Biochemist: The target is a PIN domain-containing protein: MNTEEIKTKYGIIYARNALILSEVKLECIPFTLVVDTSLALSGCKPKISNVPEVKVTFTFSDIYSLFIYRMDEYPYEQYLKSSFDLVDEVHKKGRQRIVLSTYDHIFDVIGRYEIQYY

The starting antibody Fv, numbered sequentially along each chain, is: VH: QVQLQQSGPRLVRPSQTLSLTCAISGDSIKQRYIYWSWIRQSPSRGLEWLGRTEVSEYGDDDYAVSVKSRITVNPDTSRNQFTLQLNSVTPEDTALYYCARSSNEPGKRPEGFDYWGQGTLVTVSS VL: QSALTQPASVSGSPGQSITISCTGTSSDDRFMRLVSWYQQHPDKAPKVLLYEVSYRASGVSSRFSGSKSGNTASLTISGLQAEDQADYHCSSVDIDLLVVFGGGTKLTVL

Folding the sequences together gives this model.
Amino acid sequence: MNTEEIKTKYGIIYARNALILSEVKLECIPFTLVVDTSLALSGCKPKISNVPEVKVTFTFSDIYSLFIYRMDEYPYEQYLKSSFDLVDEVHKKGRQRIVLSTYDHIFDVIGRYEIQYY
Amino acid sequence: QVQLQQSGPRLVRPSQTLSLTCAISGDSIKQRYIYWSWIRQSPSRGLEWLGRTEVSEYGDDDYAVSVKSRITVNPDTSRNQFTLQLNSVTPEDTALYYCARSSNEPGKRPEGFDYWGQGTLVTVSS
Amino acid sequence: QSALTQPASVSGSPGQSITISCTGTSSDDRFMRLVSWYQQHPDKAPKVLLYEVSYRASGVSSRFSGSKSGNTASLTISGLQAEDQADYHCSSVDIDLLVVFGGGTKLTVL
């Protein structure tokens, strides 16, 4: 398993405690996972200090597979490089494998993603 | 087995610089997500986190607001150790000083400060 | 002053259960989800007991448990034993993920 950090508007979401899970919504028609988080910018690289945490929503669509783990139960933890990683794998129909790590849970998703900033 | 061994003077005069060393064995100071901290303890203030360093390509130093203007935490990768430097000390800096390790690694559950040095009682007086 | 408030002391008899509280001064209870607890015997460094409110560190007895309600985390020690007599500290982080400690609680076993 080979991964690379995904660069966001706030840089790399680096630290485990940078993303605190607020809410998860799973809809079946269409199959959609929405992960609402609170992001501490001091946990990003480059670091942004002395500012309030921000809301960030990760939406996964066109999902081929979805696995949700407790943080300490992730079988591939040694390959993670940040809290928001792209797995270097080829998938059909332009899908990507994304690993999103929040403080409590890890979402391993093959599909498409988008990020909503506020 | 990770062990943290402290060294440094136990008496420092007011206005001088307090300098302590923490030597690491059984682990490398140069790692992503591993934080090397200094924490002090006094009867009046309890435990007080002072600052930390992370020695990596993304590494940053962080310092408590109360000491930010006077503190530096310096890693020395060649000796696998890190130092506390606290400038312009006063008797209020008299405390038992600890070094400690913690982690913030994605995909792992951190266990807080999991390894501590033996402690160094530093007295600041004339 | 500490951002986390603990009682100065608590006491209990062997075999009883006791609870030590840790209350944040911030209204943002998300940081109280990151609370850790430490046990410190005289002349010893602190030892981590719990992290993330309720998870036990390696080798820690199941007599130690943790919970959270709103802005208050709690450490409960069941089946109190003489060796539990120690100081207990909570810690969390602030908005910049910098470490903060509570004032500490002295537990006396009667």

Structural biologist: None of these binders has been made or assayed, so structures and outcomes alike are predictions.

Biochemist: Heavy Tyr33 rests against target Tyr14 and hydrogen-bonds to it and to the Lys81 backbone. What does Y33F do?

Structural biologist: It brings a predicted gain and becomes the incumbent, the design we build on. Phenylalanine gives up both hydrogen bonds but packs against target Tyr14, Ala15 and Lys81, suggesting that ring packing matters more here.

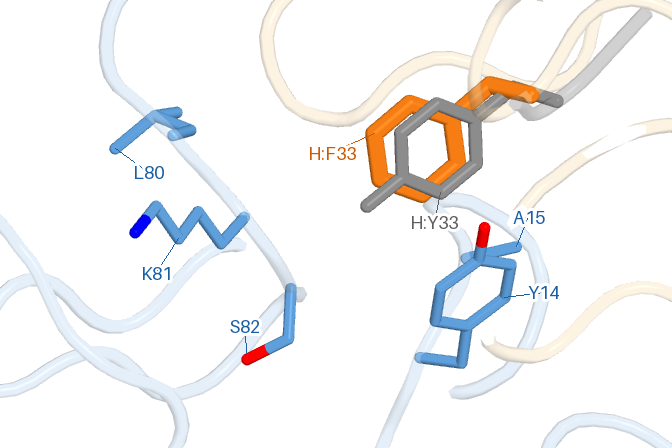
Heavy Y33F near target Tyr14, Ala15 and Lys81, with the old side chain gray, the new one orange and target residues blue. The close-ups each come from a single predicted structure, whose polar contacts are dashed; the discussion ignores those that don't recur across predictions.

Biochemist: Light Ile95 grazes target Ser42, Val51 and Pro52. What about I95R?

Structural biologist: Predicted binding hardly moves, so the incumbent stays. Arginine only skims target Ser42, Asn50 and Val51, so this position seems peripheral.

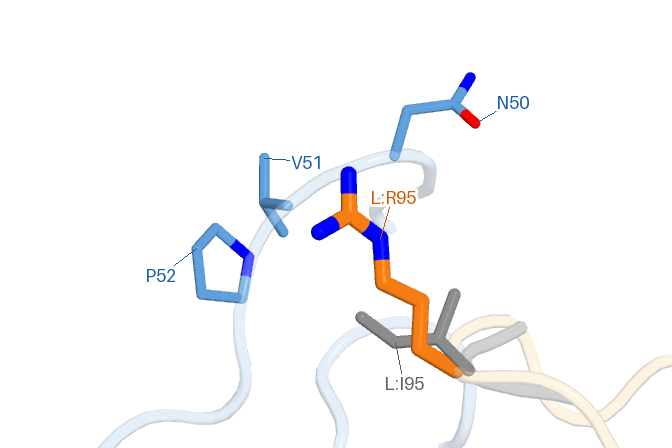
Light I95R beside target Asn50, Val51 and Pro52.

Biochemist: Heavy Gly107 shares a backbone hydrogen bond with target Asp72. How does G107I fare?

Structural biologist: That mutant shows a predicted loss. Isoleucine reaches target Met71, Glu77, Leu80 and Ile106, and its backbone bonds to Arg16. However, the Asp72 bond disappears, as does heavy Asn104's backbone bond to target Arg16. Accommodating a side chain probably displaces the loop.

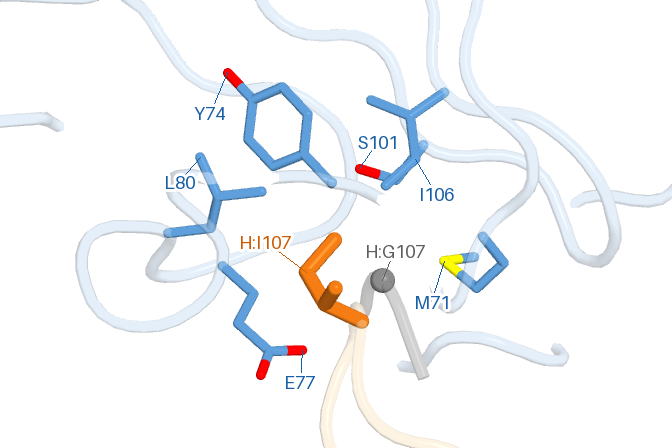
Heavy G107I among target Met71, Glu77, Leu80 and Ile106.

Biochemist: And heavy G107Y, replacing that same glycine?

Structural biologist: The predicted loss is large. Tyrosine lies against target Glu77 and Leu80, again without the Asp72 bond. Extra packing apparently cannot replace the close backbone approach that glycine allows.

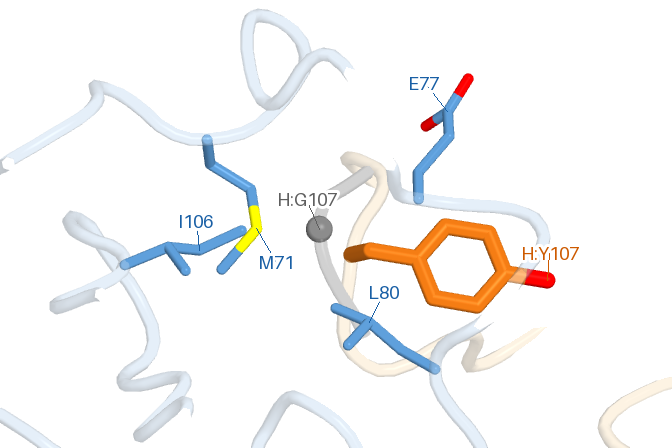
Heavy G107Y near target Glu77 and Leu80.

Biochemist: Heavy Pro106 sits against target Ala15, Leu80 and Ser82. What happens with P106V?

Structural biologist: The prediction is essentially unchanged, and proline stays. Valine, also compact and nonpolar, keeps the Ala15 and Leu80 contacts, which may be enough.

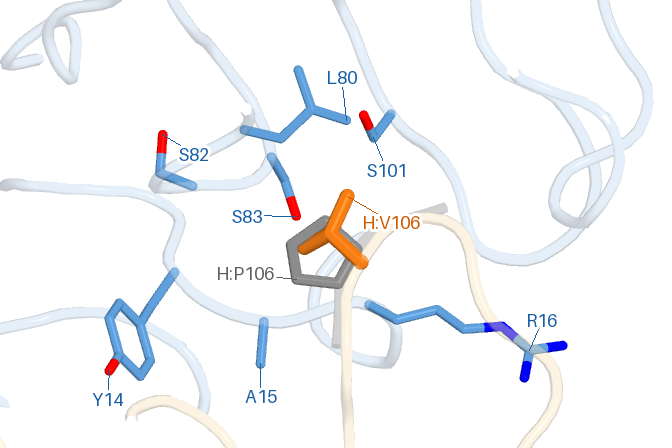
Heavy P106V beside target Ala15, Leu80 and Ser82.

Biochemist: Back to heavy Phe33, against target Tyr14, Ala15 and Lys81. What does F33R give?

Structural biologist: A large predicted loss. Arginine hydrogen-bonds to Tyr14 and the Lys81 backbone but packs only against Tyr14. Neighboring heavy Arg32 also loses its links to target Glu5 and Lys81. This spot seems to prefer an aromatic ring to a second positive charge.

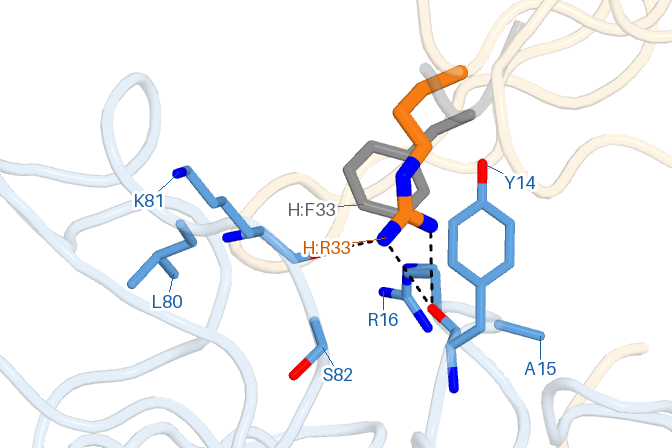
Heavy F33R near target Tyr14, Ala15 and Lys81.

Biochemist: Consider heavy Y58M, N104I and K108E together. Tyr58 contacts target Glu5, Ile12, Tyr14 and Lys45; Asn104 hydrogen-bonds to target Arg16 and Asn17; Lys108 forms a salt bridge with target Glu77.

Structural biologist: Together they cause a large predicted loss. Met58 lacks tyrosine's hydrogen bond to Glu5, Ile104 drops the Asn17 bonds, and Glu108 loses the bridge to Glu77, which it may repel. The lost polar contacts could explain this, but no single mutation can be blamed.

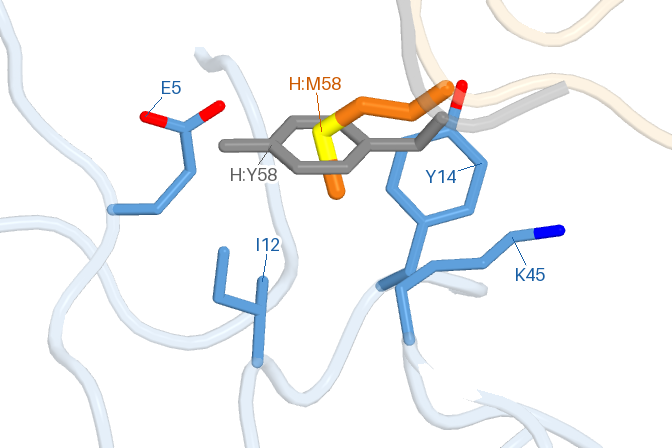
Heavy Y58M among target Glu5, Ile12, Tyr14 and Lys45.

Biochemist: Heavy Ser56 hydrogen-bonds to target Tyr14. How about S56R?

Structural biologist: It produces a large predicted loss. Arginine merely brushes target Glu5 and Tyr14, while heavy Tyr58 loses its packing with Glu5 and its backbone bond to target Lys45. The long side chain probably crowds its neighbors.

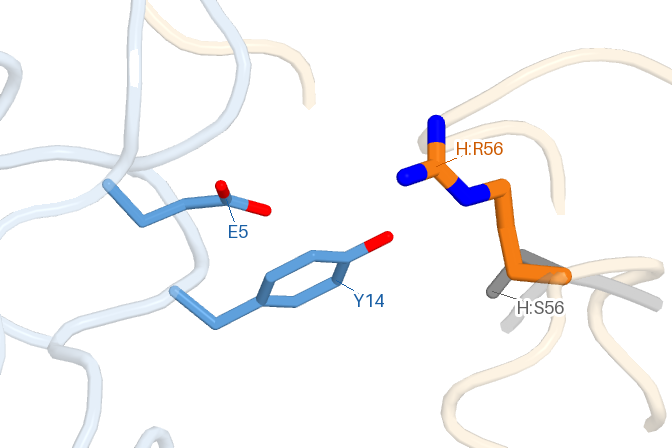
Heavy S56R beside target Glu5 and Tyr14.

Biochemist: Heavy Arg109 forms a salt bridge with target Asp72 and lies against target Arg16. What does R109K do?

Structural biologist: A predicted gain makes this the new incumbent. Lysine touches Asp72 without the bridge and no longer presses against Arg16. Relief of repulsion between positive charges may help, as may a new hydrogen bond from light Asp96 to target Ser42.

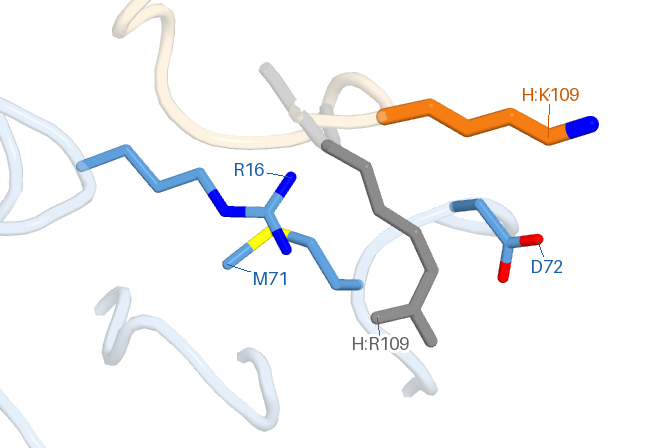
Heavy R109K near target Arg16, Met71 and Asp72.

Biochemist: Heavy Glu54 leans on target Tyr14 and hydrogen-bonds to it. And E54F?

Structural biologist: There is a large predicted loss. Phenylalanine cannot be placed reliably, so its contacts offer no explanation, though its ring cannot supply glutamate's hydrogen bond.

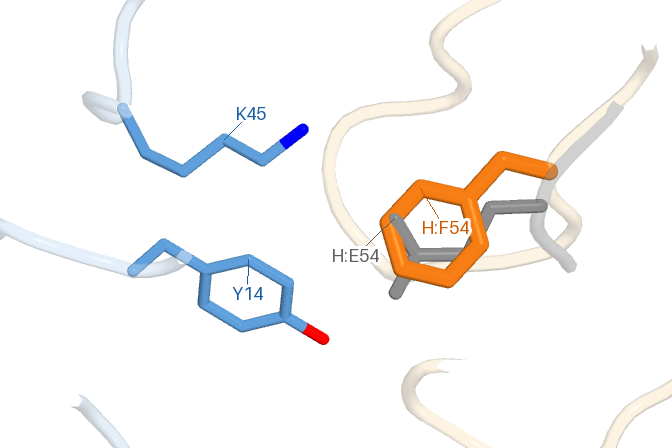
Heavy E54F with target Tyr14 and Lys45.

Biochemist: Heavy Pro106 now touches target Arg16, Leu80 and Ser82. What comes of P106T?

Structural biologist: A predicted loss. Threonine contacts target Leu80 and Ser101. Similarly sized valine is tolerated, albeit in an earlier incumbent, so the hydroxyl may be poorly suited to this partly nonpolar patch.

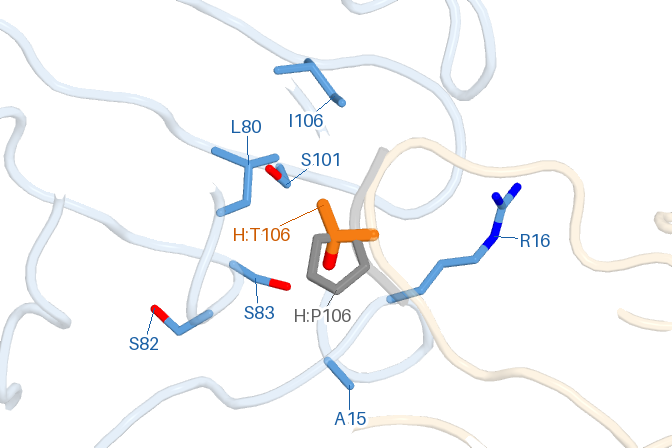
Heavy P106T among target Arg16, Leu80, Ser82 and Ser101.

Biochemist: In this incumbent, heavy Ser56 only grazes target Tyr14. What about S56G?

Structural biologist: It is predicted to be neutral, so serine stays. Glycine makes no lasting target contact. Alongside the arginine mutant, this suggests that small size matters more than the hydroxyl.

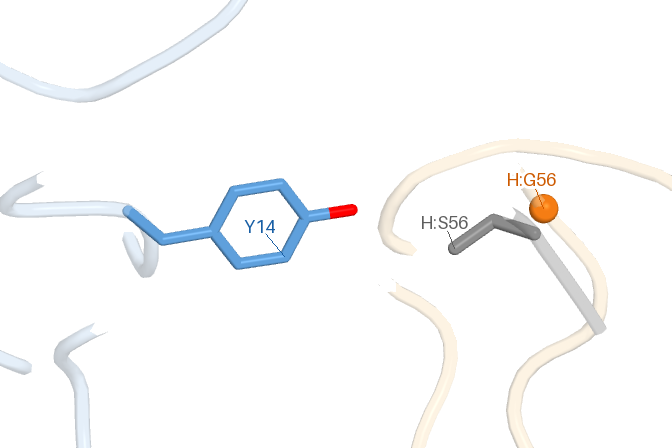
Heavy S56G beside target Tyr14.

Biochemist: Take heavy Y58L and K108Q with light D29N. Tyr58 spans target Glu5, Ile12, Tyr14 and Lys45; Lys108 contacts target Arg16 and Glu77; Asp29's backbone bonds to target Glu53.

Structural biologist: Predicted binding stays about level, and the incumbent stands. Leu58 keeps only Tyr14 and Lys45, Gln108 adds a hydrogen bond to Glu77, and Asn29 scarcely reaches Glu53. These effects may offset one another, but they cannot be separated.

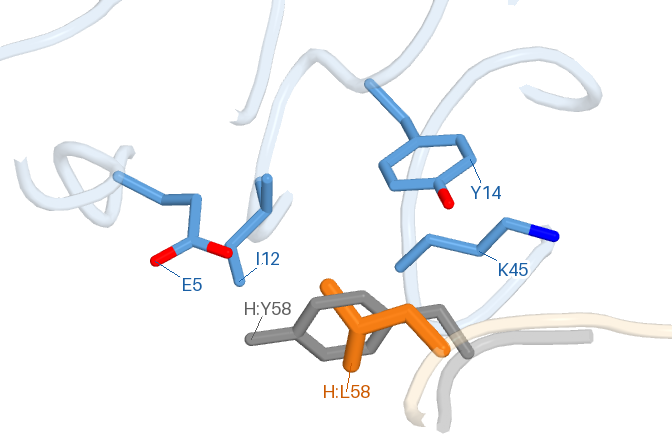
Heavy Y58L near target Glu5, Ile12, Tyr14 and Lys45.

Biochemist: What about heavy E105R and P110D with light L97F? Glu105 skims target Arg16 and Glu77; Pro110 rests on target Arg16 and Tyr103; Leu97 meets target Asn17, Ala40 and Ser42.

Structural biologist: The combination yields a predicted gain and becomes the incumbent. Arg105 and Asp110 make only glancing contact, while Phe97 covers Asn17 and Ala40. Target Asp72 gains hydrogen bonds from the backbones of heavy Gly107 and Lys109, plus a salt bridge from heavy Lys108. That loop may settle better, though no mutation can be credited alone.

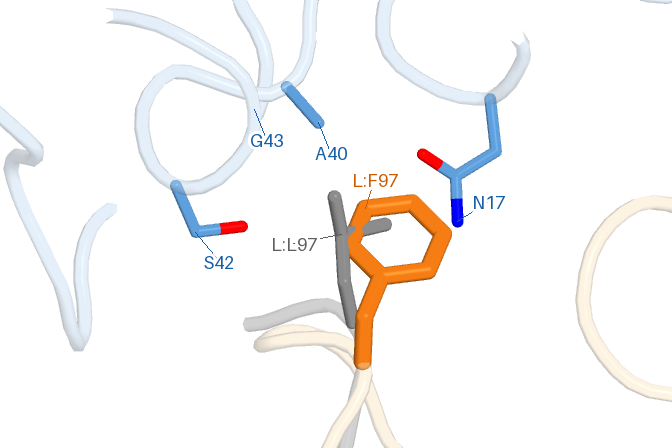
Light L97F beside target Asn17, Ala40 and Ser42.

Biochemist: Which design is best overall?

Structural biologist: This incumbent, with a large predicted gain over the start. It carries heavy Y33F, E105R, R109K and P110D, plus light L97F: VH: QVQLQQSGPRLVRPSQTLSLTCAISGDSIKQRFIYWSWIRQSPSRGLEWLGRTEVSEYGDDDYAVSVKSRITVNPDTSRNQFTLQLNSVTPEDTALYYCARSSNRPGKKDEGFDYWGQGTLVTVSS VL: QSALTQPASVSGSPGQSITISCTGTSSDDRFMRLVSWYQQHPDKAPKVLLYEVSYRASGVSSRFSGSKSGNTASLTISGLQAEDQADYHCSSVDIDFLVVFGGGTKLTVL

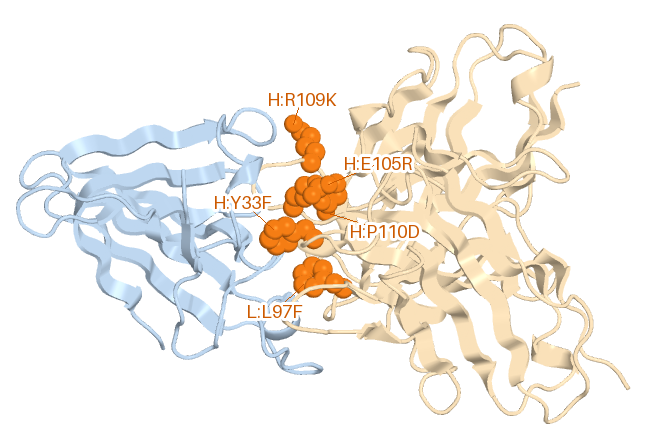
The whole final complex, with the target pale blue, the binder pale orange and side chains that differ from the start as orange spheres.

Biochemist: So what does this target want from a binder?

Structural biologist: Around target Tyr14, the predictions favor phenylalanine at heavy 33, glutamate at heavy 54 and a small residue at heavy 56. Nearby, heavy Arg32 and Tyr58 engage target Glu5, while heavy Asp60 and Asp62 pair with target Lys45 and Lys47.

They also favor a heavy CDR3 loop whose backbone bonds to target Arg16 and Asp72. That means a compact nonpolar residue at 106, glycine at 107 and lysine over arginine at 109, with heavy Asn104 and Lys108 supplying further polar contacts. Light Arg30, Arg33 and Glu52 form salt bridges with target Glu53, Asp104 and Arg16, respectively, although no mutant probes them.

On the heavy chain, the predictions argue against bulk at 56 or 107, arginine at 33, phenylalanine at 54 and threonine at 106.